Tuning a minibinder against a Natronomonas output domain

The target is a halobacterial output domain-containing protein from Natronomonas, possibly just one domain of it. The binding site combines a strand, neighboring helices and the loops that connect them.

Target sequence: MVQLNDSNEDADELREAVTYDSDTGTYNSRSNWTDGETPSLSVAVTVAAATETPVEQLRPLAEVIDTDALDRIFDPSSGAASRYPSTSVSFRYEECHVTVYADGRTVVSRR

Starting binder, 75 residues: DSYLVFTITNEYGISLRLVPDPDEENEDSISDLFEIVLDFFRAAAGASDADDVDEIAAFLVAFWDEFLERIEKSQ

Co-folded model of the target and the binder:
Amino acid sequence: MVQLNDSNEDADELREAVTYDSDTGTYNSRSNWTDGETPSLSVAVTVAAATETPVEQLRPLAEVIDTDALDRIFDPSSGAASRYPSTSVSFRYEECHVTVYADGRTVVSRR
Amino acid sequence: DSYLVFTITNEYGISLRLVPDPDEENEDSISDLFEIVLDFFRAAAGASDADDVDEIAAFLVAFWDEFLERIEKSQ
Repeated sequence: MVQLNDSNEDADELREAVTYDSDTGTYNSRSNWTDGETPSLSVAVTVAAATETPVEQLRPLAEVIDTDALDRIFDPSSGAASRYPSTSVSFRYEECHVTVYADGRTVVSRR
Repeated sequence: DSYLVFTITNEYGISLRLVPDPDEENEDSISDLFEIVLDFFRAAAGASDADDVDEIAAFLVAFWDEFLERIEKSQ
């Protein structure tokens, strides 16, 4: 059954997959950085879960970081991400500390 | 042997961390490193810093020199 009120099924699925790690105090999601599950989307969804705020009410991520460039860093078709799987990019967004890893993790701390 | 860890942080606190594999050094691995660093610089510059090509080039040259120096010392 497809709800007419839900316009983005990828975001809904990622939001439900966000988990909280009490040992580190972080909100976590995983993706393989394919076309439908980009770093930019994962960041927005994970931060939305961490702040209990709908994604559409967050500040645009593009105000903080160039989202096309961020997505290119971890694009699996480039080959660079597979050579350097420990690569990560971190920044602050919505008063959260955000880290995106080449291995597919997005990690968000509210401090 | 120690890991070779490179951390690049701009003035806005946006950081890249990467760990080159010294056992896999060749022109392809170095080209991949520069591609990652270039894309990071573009991501961290945001929309308002698109005109700073000379600064990007200077950073890439300095990164390359430091990278080679660290690889030579690790051997």

At the outset, the binder's second strand pairs with the target's strand, its Ser15 and Arg17 making backbone hydrogen bonds to target Ser90 and Ser88. The binder's first helix covers an adjoining surface that includes target Ile65, Ala69, Ile73, Ala80 and Tyr84, with salt bridges to target Arg72 and Arg83.

All structures and changes in binding described here come from computation, not measurement. Substitutions are always in the binder. Each variant is compared with the template, the best design so far, and replaces it only if predicted to be better.

1. Would you keep the p.Gly13Ala/p.Arg42Glu variant or drop it? Result: Drop it; predicted binding suffers badly. In the template, Gly13 grazes target Ser90 and Phe91, and Arg42 sits near the like-charged target Arg72. Glutamate looks a natural partner for that arginine, yet the variant cannot be placed reliably on the target. Either substitution could be responsible.

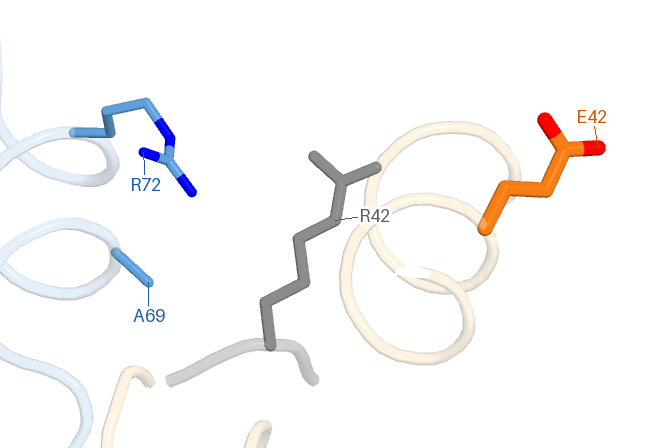
p.Arg42Glu near target Ala69 and Arg72, overlaid on the template's pose, with the old side chain gray, the new one orange and target residues blue. Dashes in these pictures mark polar contacts in a single prediction; the text goes by what most predictions agree on, which may be fewer bonds.

2. If p.Ser15Ile were adopted, would it be worth keeping? Result: No, modelled binding declines steeply. Binder Ser15 pairs with target Ser90 through its backbone, and with isoleucine no dependable binding arrangement emerges. Isoleucine usually suits strands, so the trouble may be its bulk or the loss of the serine hydroxyl.

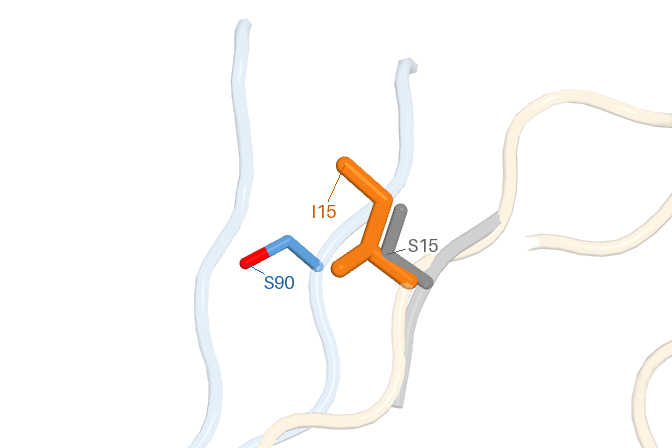
p.Ser15Ile beside target Ser90.

3. Can p.Pro20Lys/p.Glu35Asp/p.Phe40Glu be regarded as beneficial for engaging the target? Result: No, it is predicted to be highly detrimental. Binder Pro20 and Glu35 only brush target Tyr84 and Ser78, respectively, whereas Phe40 rests against target Val89. The variant's position is uncertain. Putting a charge at that hydrophobic contact is a plausible cause, though it is not tested alone.

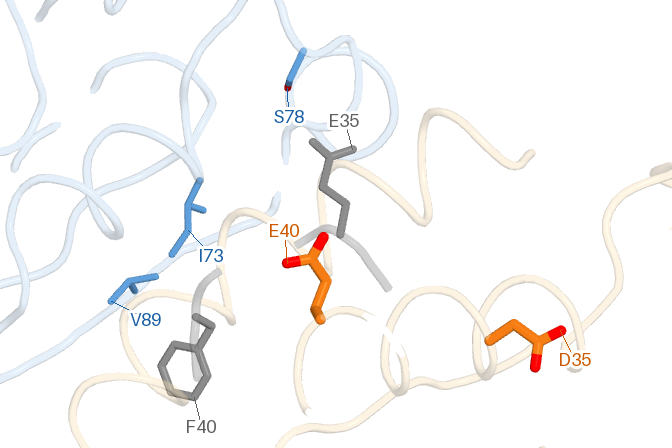
p.Glu35Asp and p.Phe40Glu, overlaid on the template's pose, with target Ile73, Ser78 and Val89.

4. Is the p.Pro20Asp/p.Phe40Val variant a weaker or stronger partner for the target? Result: Much weaker, the prediction suggests, and it has no well-defined place to sit. Valine keeps binder position 40 hydrophobic but may be too short to replace the ring against target Val89. The new charge at position 20, near target Tyr84, could also contribute.

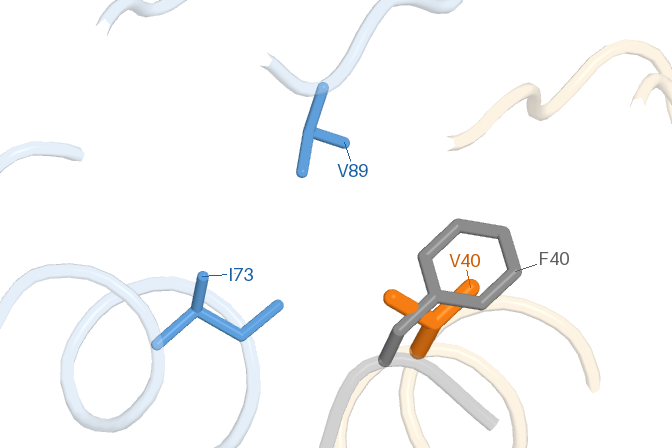
p.Phe40Val with target Ile73 and Val89.

5. Does p.Arg17Ala/p.Leu33Lys/p.Phe40Gly reduce the binder's affinity? Result: Yes, predicted affinity falls sharply. The template uses Arg17 to pair with target Ser88, Leu33 to cover target Tyr84 and Phe40 to meet target Val89. The variant yields no trustworthy complex. It gives up two hydrophobic side chains and puts flexible glycine in a helix, so there are several possible causes.

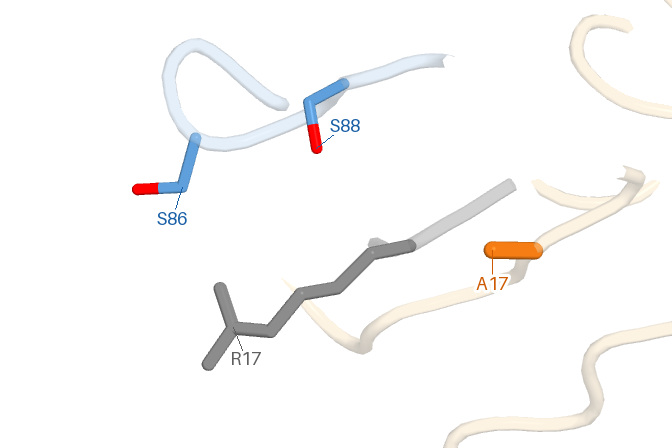
p.Arg17Ala, overlaid on the template's pose, with target Ser86 and Ser88.

6. Should the p.Ile14Ser/p.Arg42Asp/p.Ala43Val variant be kept or dropped? Result: Dropped; computed binding suffers. Binder Ser14 still touches target Phe91. Asp42 turns the repulsion with target Arg72 into a salt bridge, but lies near target Asp66, another like charge. Val43 adds target Leu70 to its Ile65 and Ala69 contacts while losing alanine's backbone hydrogen bond to Asp66. The costs apparently outweigh the gains.

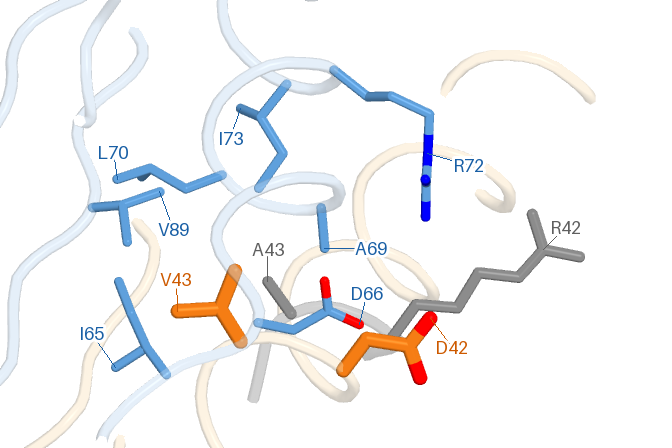
p.Ala43Val and p.Arg42Asp among target Ile65, Asp66, Ala69, Leu70 and Arg72.

7. Would p.Glu24Asp/p.Ile36Thr/p.Arg42Gln be worth adopting? Result: No, predicted binding declines. Binder Asp24 gains a salt bridge to target Arg83, and Gln42 meets target Ala69 and hydrogen-bonds to Arg72. But where Ile36 lay against target Ala80 and Tyr84, the smaller, more polar threonine only skims Ile73 and Ala80. The lost hydrophobic contact may matter more than the new polar ones.

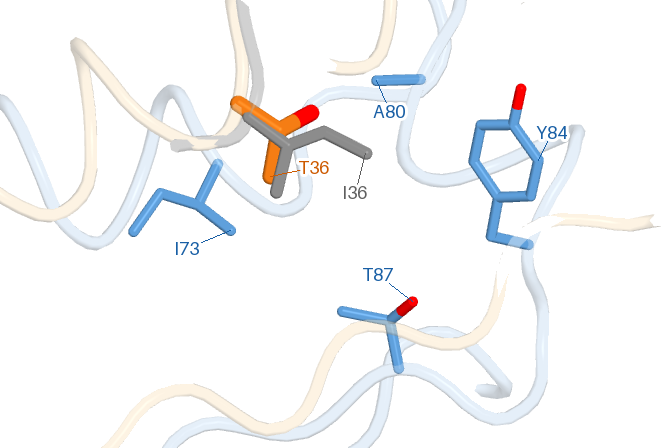
p.Ile36Thr with target Ile73, Ala80, Tyr84 and Thr87.

8. Can p.Asn26Asp be considered beneficial? Result: No, it is inconsequential in the prediction, and the template stays. This binder loop position makes no lasting contact with the target as either residue, so the added charge has no obvious partner.

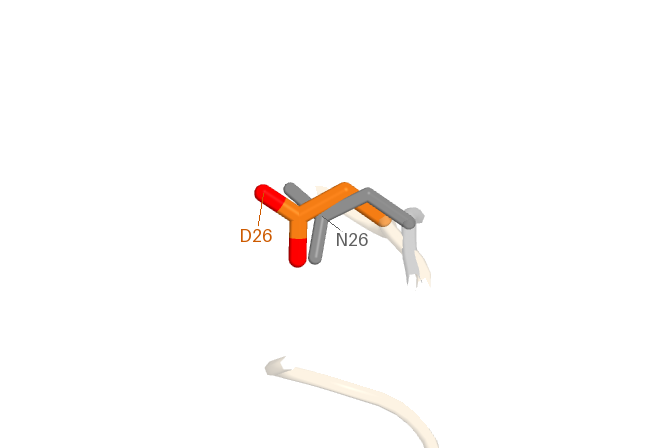
p.Asn26Asp, with no target residue close enough to draw.

9. Does p.Ser15Asn make a weaker or stronger partner? Result: Weaker, as modelled. Binder Asn15 retains the backbone hydrogen bond to target Ser90, so the contacts do not explain the decline. With both a polar and a hydrophobic replacement faring worse, serine's small size may be what suits this spot.

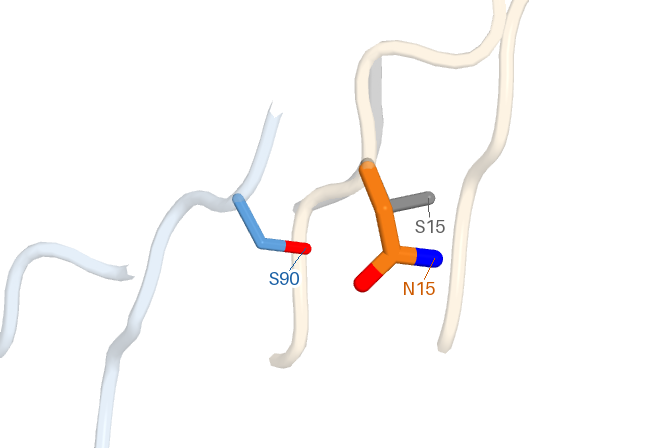
p.Ser15Asn beside target Ser90.

10. Does p.Ala50Glu reduce affinity for the target? Result: No, it leaves predicted affinity about where it is, and is not carried forward. Neither alanine nor glutamate in this binder loop engages the target steadily.

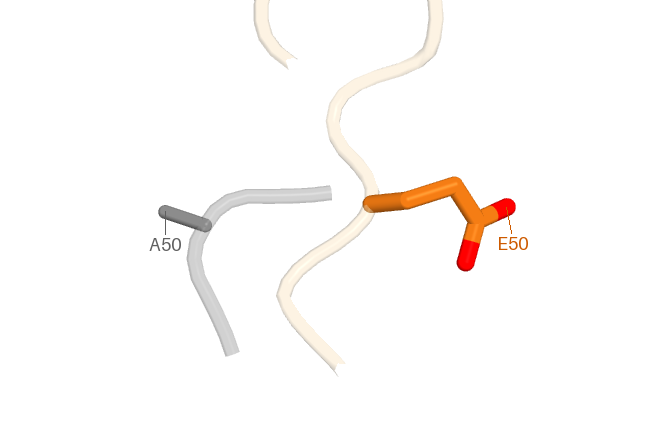
p.Ala50Glu, with the template overlaid on the variant's pose and no target residue close enough to draw.

11. Would you keep or drop p.Ile14Thr/p.Asp32Asn/p.Phe40Val? Result: Drop it; expected binding suffers heavily, and the binder's placement becomes unclear. The substitutions shrink the side chains facing target Phe91 and Val89 and remove the charge that lets binder Asp32 bridge to target Arg83. Every variant lacking Phe40 has fared badly, though always with other changes alongside.

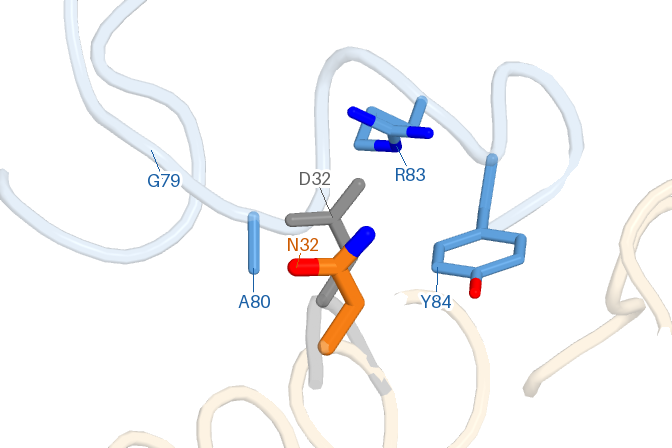
p.Asp32Asn with target Gly79, Ala80, Arg83 and Tyr84.

12. If p.Leu18Tyr/p.Pro20Phe were adopted, would it be worth keeping? Result: Yes, predicted binding improves, and this becomes the template. Binder Tyr18 has less contact with target Thr87 than leucine had, but Phe20 settles against target Tyr84, which proline only grazed. The aromatic contact may help, as may removing proline from a strand, though the two substitutions are not separated.

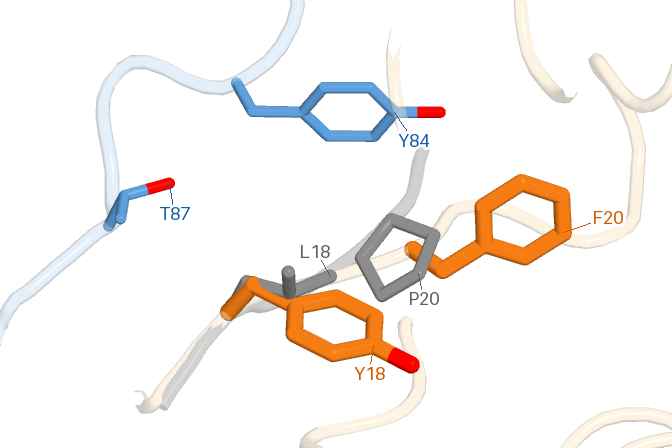
p.Leu18Tyr and p.Pro20Phe with target Tyr84 and Thr87.

13. Is p.Ile14Leu/p.Ser15Leu/p.Asp28Leu beneficial for engagement? Result: No, it is computed to be very detrimental, with no credible complex. In the template, Ile14 meets target Phe91, Ser15 pairs with target Ser90, and Asp28 is at the fringe of target Arg83. Enlarging position 15 has hurt before, which makes it a suspect here.

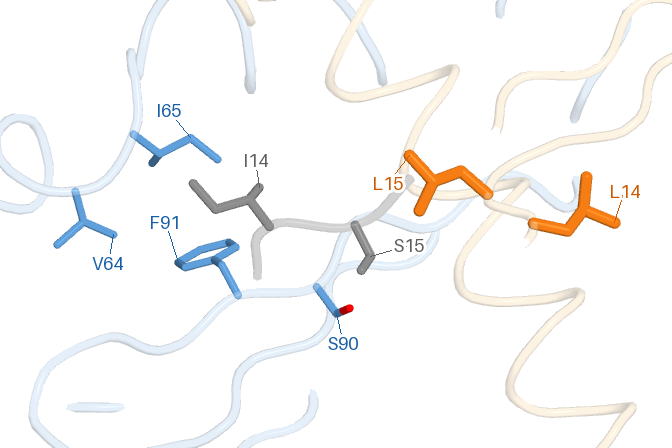
p.Ile14Leu and p.Ser15Leu, overlaid on the template's pose, with target Val64, Ile65, Ser90 and Phe91.

14. Is the p.Ser15Ile/p.Ile36Leu variant a weaker or stronger partner? Result: Far weaker, by prediction, and its position on the target is unresolved. Isoleucine at binder position 15, opposite target Ser90, was damaging alone. The variant therefore says little about whether leucine can stand in for Ile36 against target Ala80 and Tyr84.

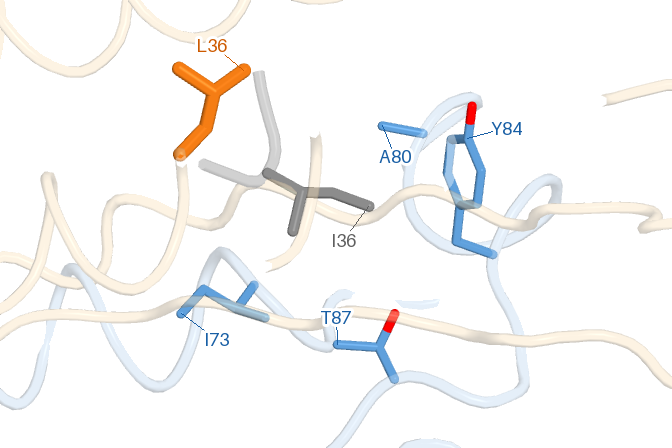
p.Ile36Leu, overlaid on the template's pose, with target Ile73, Ala80, Tyr84 and Thr87.

15. Does p.Val19His/p.Phe20Met/p.Asp28Tyr lower affinity? Result: Yes, modelled affinity drops greatly. Binder Val19 and Phe20 lie against target Ser86 and Tyr84, while Asp28 hardly reaches target Arg83. Changing two neighboring strand contacts at once may unsettle the pairing, but without a reliable structure the cause stays open.

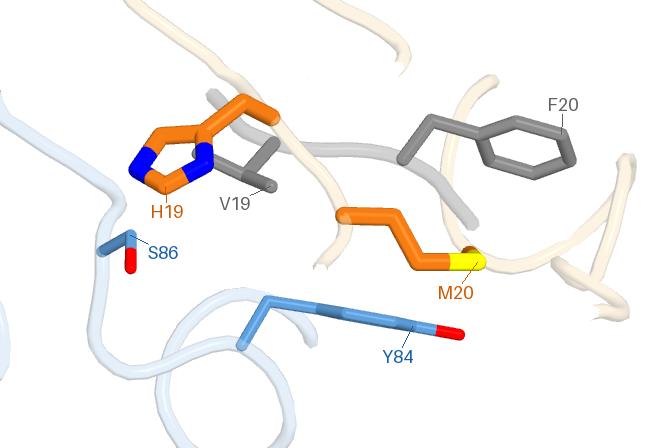
p.Val19His and p.Phe20Met with target Tyr84 and Ser86.

16. Keep p.Ile14Glu/p.Asp39Asn, or drop it? Result: Drop it; predicted binding suffers severely, and no convincing arrangement is found. Glutamate brings a charge to the binder position facing the hydrophobic target Phe91. Asparagine removes the charge with which binder Asp39, lying against target Ile73, bridges to Arg72. Both are plausible costs.

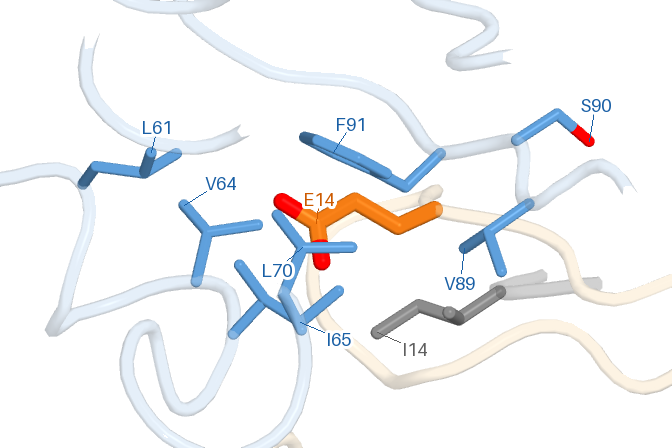
p.Ile14Glu, overlaid on the template's pose, among target residues including Val64, Ile65, Val89 and Phe91.

17. Would adopting p.Tyr18Val/p.Phe20Val/p.Asp32Leu pay off? Result: Yes, computed binding improves, making this the template. Binder Val18 now lies against target Tyr84 while Val20 only brushes it, so a ring at position 20 is not essential. Leu32 gives up the salt bridge to target Arg83 but keeps contact with it and Ala80, and adds Gly79. In the binder's loop, Glu24 gains a backbone hydrogen bond to target Arg83, and Glu25 forms a salt bridge with Arg83 and a hydrogen bond to Tyr84. The loop seems to take over the charge pairing, freeing position 32 for hydrophobic contact, though no single substitution can be credited.

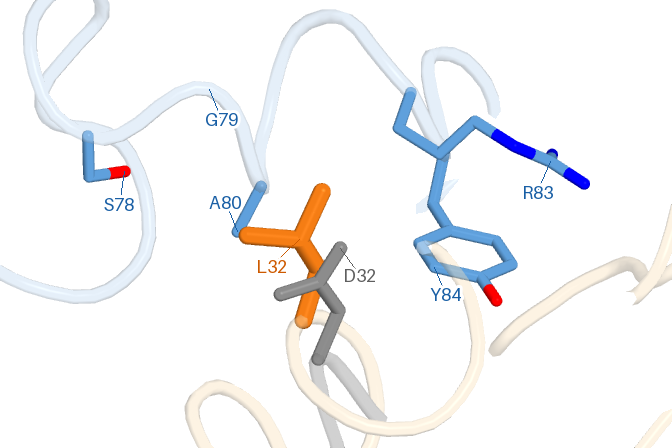
p.Asp32Leu with target Ser78, Gly79, Ala80, Arg83 and Tyr84.

18. Can p.Val61Gln be regarded as beneficial? Result: Yes, it is predicted to be, and it joins the template. Position 61, in the binder's second helix, has no steady target contact before or after, so the interface offers no explanation. Glutamine favors helices more than valine does and might steady the binder's fold.

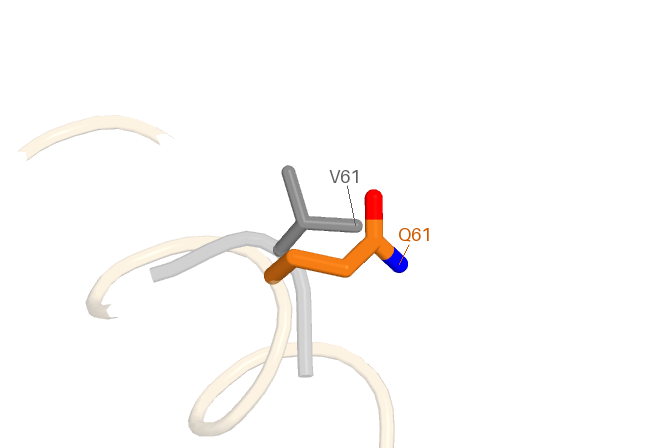
p.Val61Gln, with no target residue close enough to draw.

19. Is p.Ser15Ile/p.Ser29Gly a weaker or stronger partner? Result: Weaker, it appears from the model. This time binder Ile15 keeps the backbone bond to target Ser90. Gly29 retains its backbone hydrogen bond to target Tyr84 but loses serine's contact with Arg83. Binder Val20 closes in on Tyr84 while Glu25 stops resting against it. Either substitution could account for the decline.

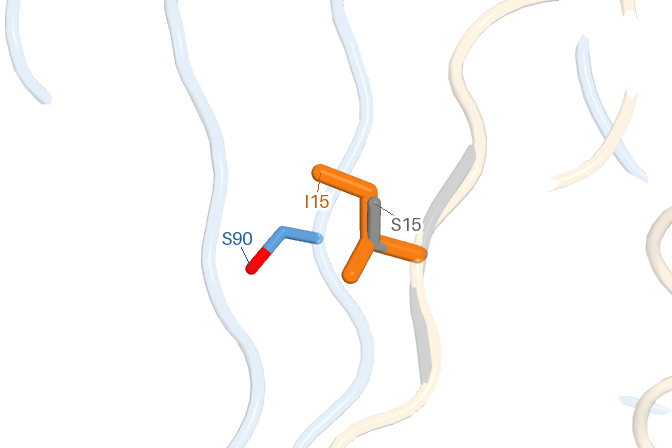
p.Ser15Ile next to target Ser90.

The best design is variant 18, which differs from the start by p.Leu18Val/p.Pro20Val/p.Asp32Leu/p.Val61Gln. It is predicted to bind far better than the starting binder, with a confidently modelled interface.

Final sequence: DSYLVFTITNEYGISLRVVVDPDEENEDSISLLFEIVLDFFRAAAGASDADDVDEIAAFLQAFWDEFLERIEKSQ

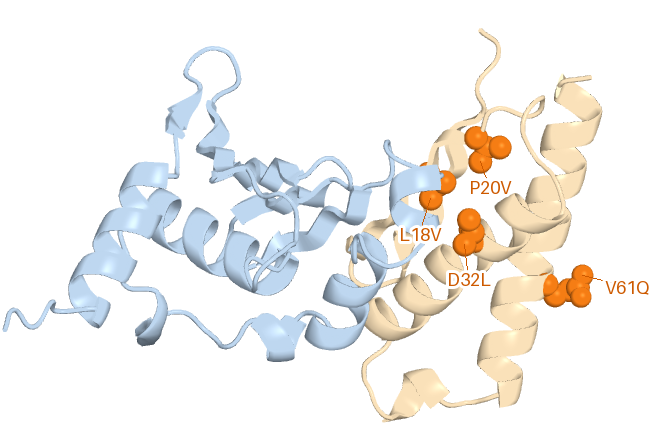
The final complex, with the target pale blue, the binder pale orange and side chains that differ from the start as orange spheres.

So what does this target want? The predictions favor a binder strand paired with target Ser88 and Ser90 through the backbones of positions 17 and 15, with a small serine at 15. Along that strand, hydrophobic Ile14, Val18 and Val19 meet target Phe91, Tyr84 and Ser86.

On the binder's helix, they favor Leu32, Leu33 and Ile36 over the target's Gly79, Ala80 and Tyr84 patch, a large Phe40 against target Val89, and a small Ala43 whose backbone bonds to target Asp66. Binder Ser29 touches target Arg83 and bonds to Tyr84. Acidic Asp39 and Glu25 answer target Arg72 and Arg83, and away from the interface glutamine is preferred to valine at binder position 61.

The predictions argue most directly against enlarging binder Ser15. Less certainly, since those substitutions come in groups, they argue against making Ile14, Ile36 or Phe40 smaller or polar. Relieving the like-charge pairing of binder Arg42 with target Arg72 remains untested alone, and new polar contacts there do not rescue variants that give up contacts elsewhere.